Designing a nanobody against a dynein light chain

The target is a dynein light chain from Dothideomycetes: MTSPVSETRLKQIASDACSSALDKSERYEHPRMEELNAAIINKILSSLISETKPTPEANCPFKFAVNSTIIQHLEDPRPQGTDAAAGGEARKVGRRGMHSAAGAYWNNEKDGMWSFKWEGGEAKGMDVVVSVMWIQV

The starting binder is a nanobody of 117 residues: QVQLQESGGGLVQAGGSLRLSCKASGISIDITEMTWYRQAPGKERELVALIRVNGRTTTVDSVKGRFTISRDNVQNTVYLEMNNLKPEDTAVYYCNARDLIRRKNYWGQGTQVTVSS

Structure prediction before any mutation:
């Protein structure tokens, strides 16, 4: 399976999009999640289109689909400096379990999918799961 | 509604410097390919400098080392730093935003740069 950019680059793109979108959030706020998911998706799409076009004027040789799921932790984060984690690592707040699957009928040699759970939002009480699909055209 | 507003043009002596600004509204420049073009009288519009979504830049050979494109995602503004200006740099400079998802291009009205001998 050939991804349109390296898997290391996919992870960088997804991580940067999540970091940027959640930058000003301090905790999960449900009314804002649609906006944040849209920001994550648009950043990933624009990055992938920009990096896979052969020239700035050329058509993108891929169709992409991106799904973004923001997962609220079971507890909101505590204010900094009030943590009781003396002498040890801070405890991870629990999450409810989630199972997700996807299938496709496509060209297994040119088309594919990649999924990634971004956990950089621990201090914000959120994780993000990103899935990227590509179809070479 | 997407709008691009160029500023910073003017008259400058050869060897001088100018900084052009392009303020965008209605579109976020951090997900957009931003380009400066220029058009001298009687010539076709030509690409000068491009900044990609990932921040990588490209400049044409005739201005390489003298012009630098940059952006400020907080101010939603793209810049063109022009140094060691030459009379052949005289042109109207246009800002272009390319929305990659919607496959649309947006243009500013341009700002005049005049370099005197």
């Amino acid at each position: 399976m050939t991804s349109p950019v390296s898997e290391t680059r996919l992870k960088q793109i997804a991580s940067d999009a999540c970091s940027s979108a959640l930058d000003k959030s301090e905790r999960y706020e449900h009314p804002r999640m649609e906006e944040l998911n849209a920001a994550i998706i648009n950043k990933i799409l624009s990055s992938l289109i920009s990096e896979t076009k052969p020239t700035p004027e050329a058509n993108c040789p891929f169709k992409f689909a991106v799904n973004s799921t923001i997962i609220q932790h079971l507890e909101d984060p505590r204010p900094q400096g009030t943590d009781a984690a003396a002498g040890g690592e801070a405890r991870k707040v629990g999450r409810r379990g989630m199972h997700s699957a996807a299938g496709a009928y496509w060209n297994n040699e040119k088309d594919g999918m990649w999924s990634f759970k971004w956990e950089g939002g621990e201090a914000k009480g959120m994780d993000v799961v990103v899935s990227v699909m590509w179809i070479q055209v | 509604q997407v709008q691009l507003q160029e500023s910073g043009g003017g008259l400058v002596q050869a060897g001088g410097s100018l900084r052009l600004s392009c303020k965008a509204s209605g579109i976020s420049i951090d997900i957009t390919e931003m380009t400066w073009y220029r058009q001298a009288p009687g010539k076709e519009r030509e690409l000068v400098a491009l900044i990609r979504v990932n921040g990588r830049t490209t400049t044409v050979d005739s201005v390489k080392g003298r012009f630098t494109i940059s952006r400020d995602n907080v101010q939603n503004t793209v810049y063109l730093e022009m140094n060691n200006l030459k009379p052949e740099d005289t042109a109207v400079y246009y800002c272009n935003a390319r929305d990659l998802i919607r496959r649309k291009n947006y243009w500013g009205q341009g700002t005049q740069v005049t370099v005197s001998s």

Residues are numbered sequentially along each chain, without an antibody numbering scheme. The site is mainly a target helix spanning N42 to E51 and the loop that follows, K53 to E57. Binder residues I31, V53, L100 and I101 lie against the helix, while E33 and L50 reach the loop. Every structure and outcome here comes from computation, and none has been measured. Each step is compared with the best design so far, called the reference.

1. With E33L in CDR1 and R98Y in CDR3, predicted binding is reduced. E33 hydrogen-bonds to target S50 and forms a salt bridge with target K53, whereas leucine only rests on target P56. Y98 lies against K53, removing a pairing of like charges. The binder gains loop contacts, but D30 and I31 lose their hold on the helix, apparently a poor exchange.

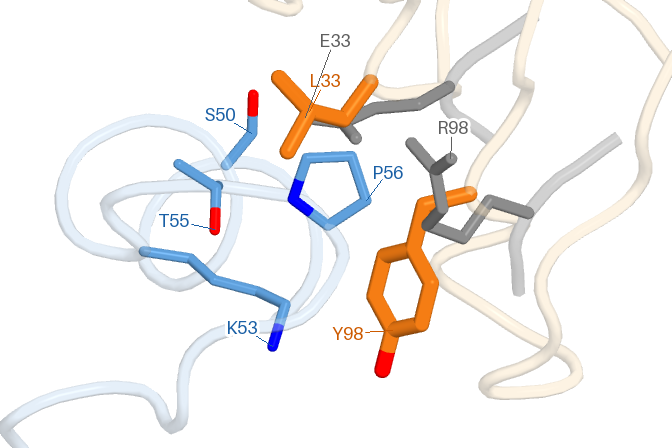
E33L and R98Y near S50, K53, T55 and P56, with old side chains gray, new ones orange and target residues blue. Only one of the repeated predictions is pictured each time, with dashes for its possible hydrogen bonds; the text goes by what most predictions agree on, which may be fewer bonds.

2. R52K, in CDR2, is predicted to weaken binding sharply. R52 only grazes target S50 and P56, yet the lysine variant has no reliable docked position. Such light contacts do not explain the loss.

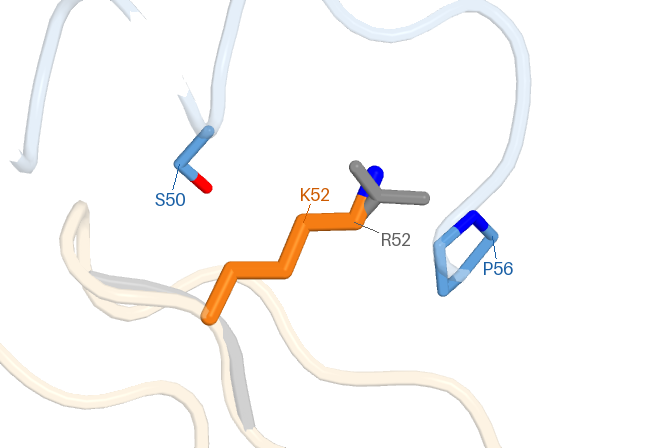
R52K, overlaid on the reference pose, beside target S50 and P56.

3. The CDR2 pair R52F and V53A is predicted to bind much more weakly. No dependable complex emerges. Phenylalanine removes a charged hydrogen-bond donor, and alanine shortens a side chain that sits against target S46, S47 and S50. Either could be responsible.

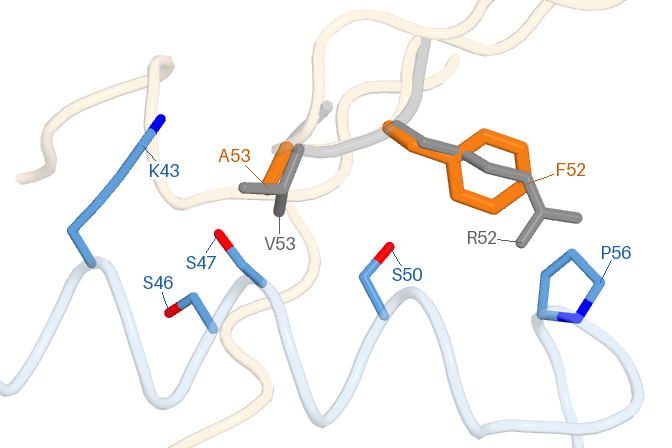
R52F and V53A, overlaid on the reference pose, near target S46, S47, S50 and P56.

4. L50I, also in CDR2, is predicted to impair binding severely. Leucine rests on the ring of target P56, while the isoleucine variant cannot be placed with confidence. Both are hydrophobic, so branching nearer the backbone may be what spoils the fit.

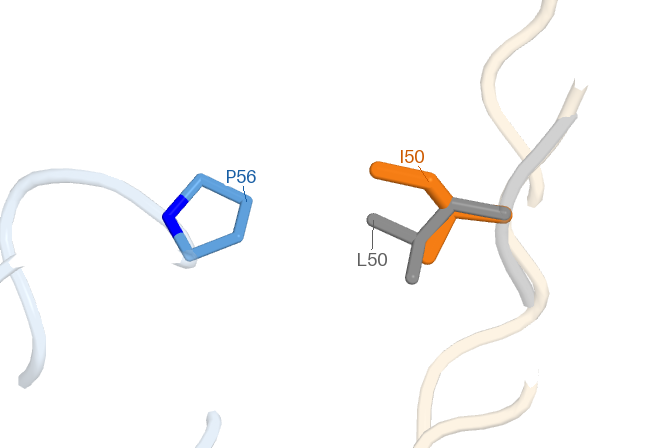
L50I, overlaid on the reference pose, beside target P56.

5. With E33D, the modelled interaction gets stronger. Aspartate keeps the hydrogen bond to target S50 but gives up the salt bridge to K53. Elsewhere, framework Y37 gains a hydrogen bond to target E57, binder V53 gains a backbone hydrogen bond to S50, and R98 settles against target P56. The shorter side chain plausibly lets the surfaces seat better. This design becomes the reference.

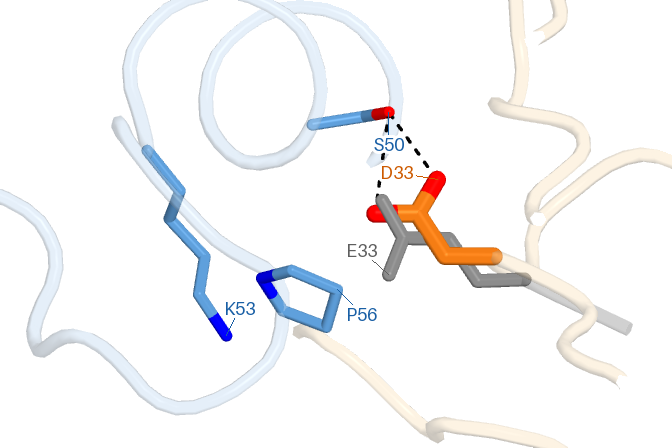
E33D with target S50, K53 and P56.

6. When R52K is tried on the new reference, predicted binding is again greatly reduced. R52 now hydrogen-bonds to the backbone of target S50 and K53, and the lysine variant has no trustworthy pose. Since the charge is kept, arginine's broad, branched hydrogen-bonding tip probably matters.

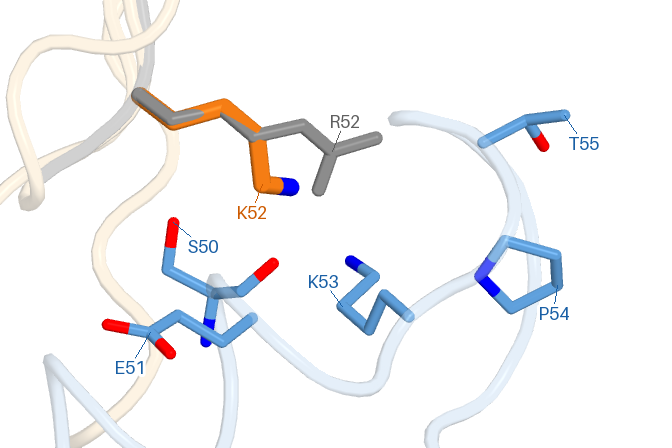
R52K, overlaid on the reference pose, near target S50, E51, K53, P54 and T55.

7. T32G, in CDR1, makes the modelled interaction much weaker. Neither residue touches the target consistently, so contacts offer no explanation. Glycine may loosen the loop that presents I31 and D33.

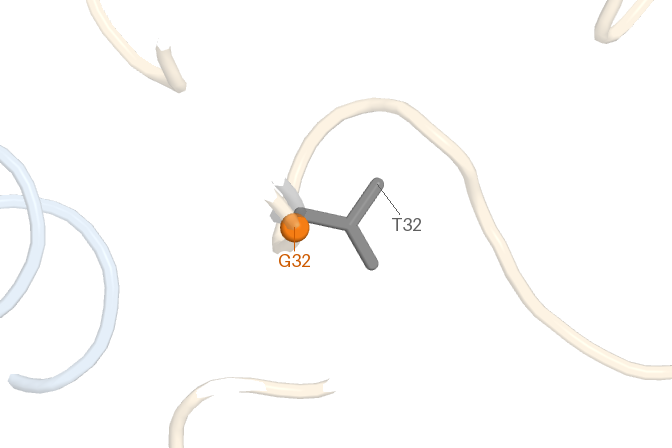
T32G, with no target residue close enough to be drawn.

8. Combining D33E with the CDR3 edit I101L is predicted to weaken binding greatly. Leucine meets target N42 and L45, as isoleucine does. Glutamate restores the salt bridge to target K53, but the Y37 and V53 hydrogen bonds vanish, along with binder N54's contact with target E51. This largely reverses step 5, although I101L may share the blame.

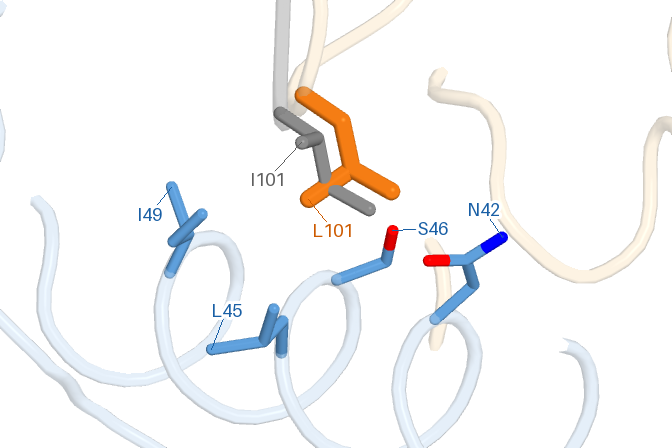
I101L beside target N42, L45, S46 and I49.

9. A design with I31Y and R98Y is predicted to bind far more weakly. I31 lies against target K43 and makes a backbone hydrogen bond to S46, but tyrosine only brushes S46. Y98 rests on target K53, giving up arginine's contact and hydrogen bond with P56. Despite some added packing, the hydrogen bonds from binder D30 and Y37 also go. As in step 1, Y98 accompanies a looser grip on the helix, but it is never tested alone.

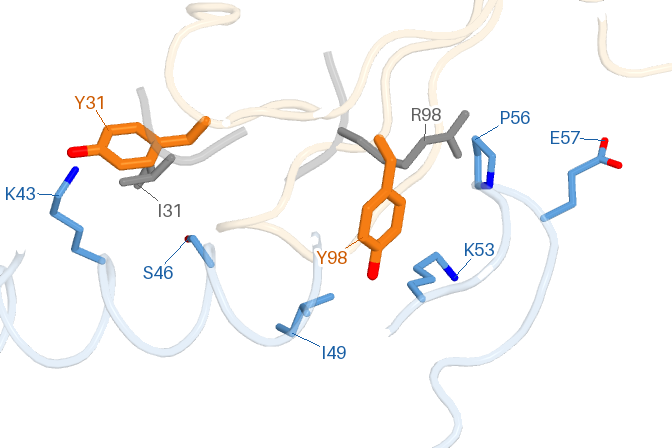
I31Y and R98Y near target K43, S46, K53 and P56.

10. R98E together with I101P is predicted to improve binding. Glutamate turns a like-charge pairing with target K53 into a salt bridge. Proline leaves target N42, keeps L45 and adds S46 and I49. R52 gains a hydrogen bond to the backbone of target P54, while binder D30 and V53 release K43 and S46 respectively. Both the charge match and the compact ring plausibly help, and neither can be credited alone. Both edits enter the reference.

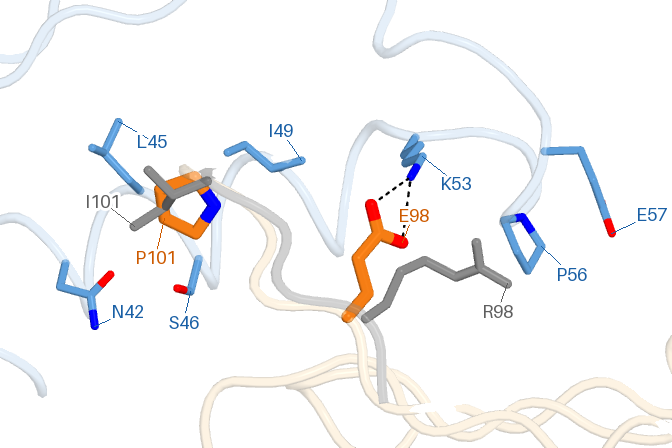
R98E and I101P with target L45, S46, I49 and K53.

11. After I31L and D33S, predicted binding is greatly reduced. Leucine preserves the contacts with target K43 and S46. Serine scarcely reaches target S50, where aspartate both packs and hydrogen-bonds. P101 also slips off target I49, though binder V53 and N54 gain contacts. The lost bond to S50 is a likely cause, but it is not isolated.

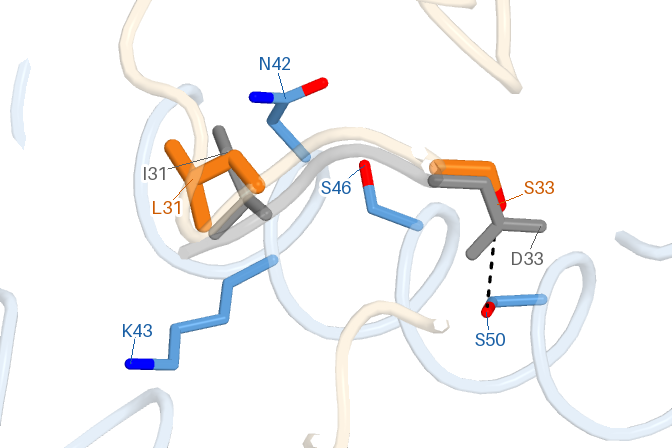
I31L and D33S near target K43, S46 and S50.

12. R52W is predicted to impair binding. Arginine's hydrogen bonds to the backbone of target S50, K53 and P54 give way to an indole ring resting on T55. Packing seems an inadequate substitute where the end of a helix exposes backbone carbonyls.

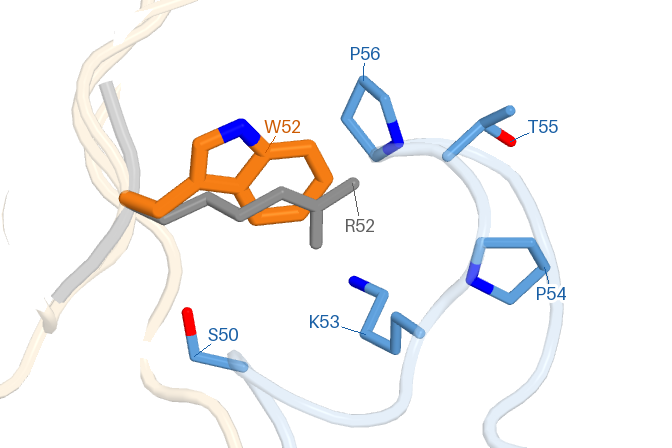
R52W with target S50, K53, P54 and T55.

13. With I31L and R52I, the modelled interaction gets far weaker. L31 still touches target K43 but lacks the backbone hydrogen bond to S46. I52 only skims target S50, and its side chain cannot donate hydrogen bonds. The result fits the other replacements of R52, though I31L may contribute.

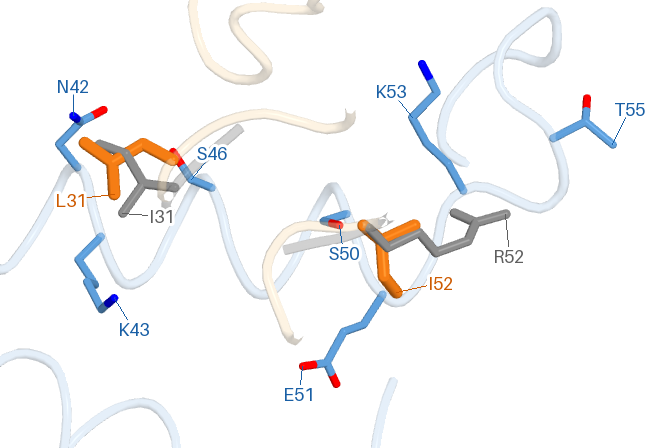
I31L and R52I near target K43, S46, S50 and K53.

14. V53S and P101L together are predicted to weaken binding drastically. The variant has no convincing placement on the target. Serine removes a nonpolar side chain from target S50, and leucine replaces the rigid ring lying on L45, S46 and I49. Their separate effects are unknown.

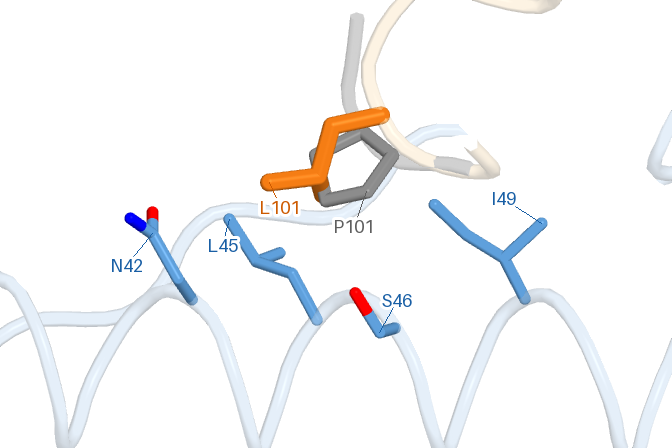
P101L beside target N42, L45, S46 and I49.

15. N54D in CDR2 with L100I in CDR3 gives a design predicted to bind much more weakly. D54 still touches target E51 but now sets one negative charge beside another. I100 keeps leucine's contacts with target S46, I49 and S50, yet neighbouring P101 shifts from its patch to N42. Binder D30 and V53 regain helix contacts. Repulsion, altered CDR3 packing or both could account for the loss.

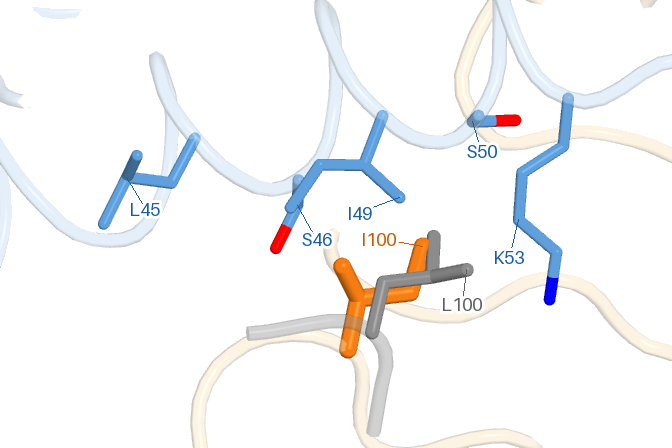
L100I with target L45, S46, I49, S50 and K53.

16. With I31N, predicted binding is essentially unchanged. Asparagine hydrogen-bonds to target K43 where isoleucine packs against it. The backbone hydrogen bond to S46 survives, and binder D30 regains its own to K43. Polar and nonpolar contact appear comparable here, and the reference keeps I31.

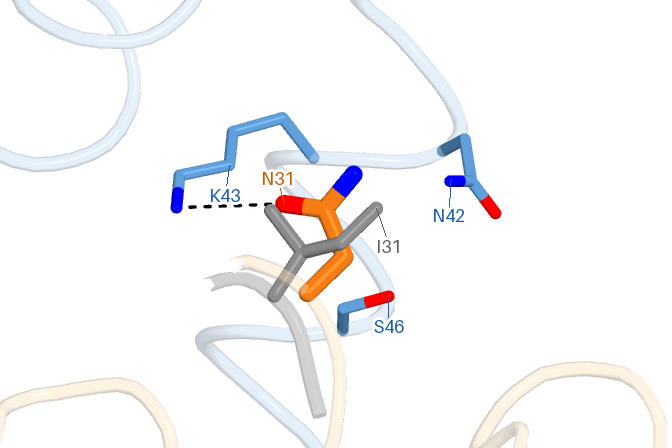
I31N near target N42, K43 and S46.

The best design is the reference from step 10, carrying E33D, R98E and I101P. Its interface is modelled with confidence, and it is predicted to bind much more tightly than the starting nanobody.

Its sequence is: QVQLQESGGGLVQAGGSLRLSCKASGISIDITDMTWYRQAPGKERELVALIRVNGRTTTVDSVKGRFTISRDNVQNTVYLEMNNLKPEDTAVYYCNAEDLPRRKNYWGQGTQVTVSS

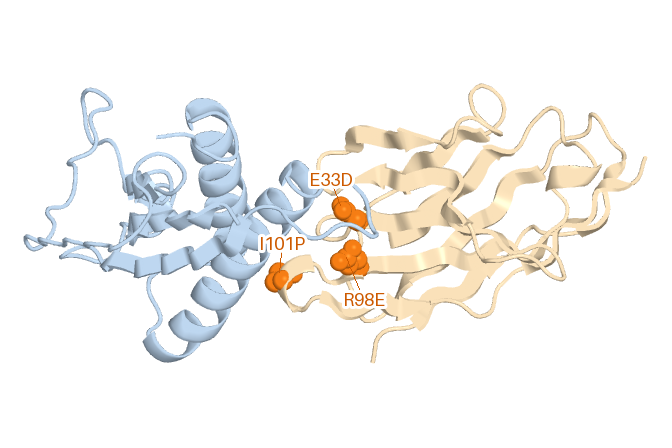
The final complex, with the target pale blue, the binder pale orange and the side chains that differ from the start as orange spheres.

The predictions favor a binder that holds both the helix and the loop after it. At the junction, they favor arginine at binder position 52 to bond with the target backbone, aspartate at 33 to bond with target S50, and glutamate at 98 facing target K53. Along the helix, they favor compact nonpolar side chains at V53, L100 and P101, with either isoleucine or asparagine at 31. On the loop, binder L47 and L50 cover target P56, and Y37 bonds to target E57. The support for E98 and P101 is joint.

The predictions argue against replacing R52, even with lysine, and against isoleucine at 50 or glycine at 32. With less certainty, because these edits come in pairs, they also disfavor tyrosine at 31 or 98, leucine or serine at 33, a smaller residue at 53, and an acid at 54 next to target E51.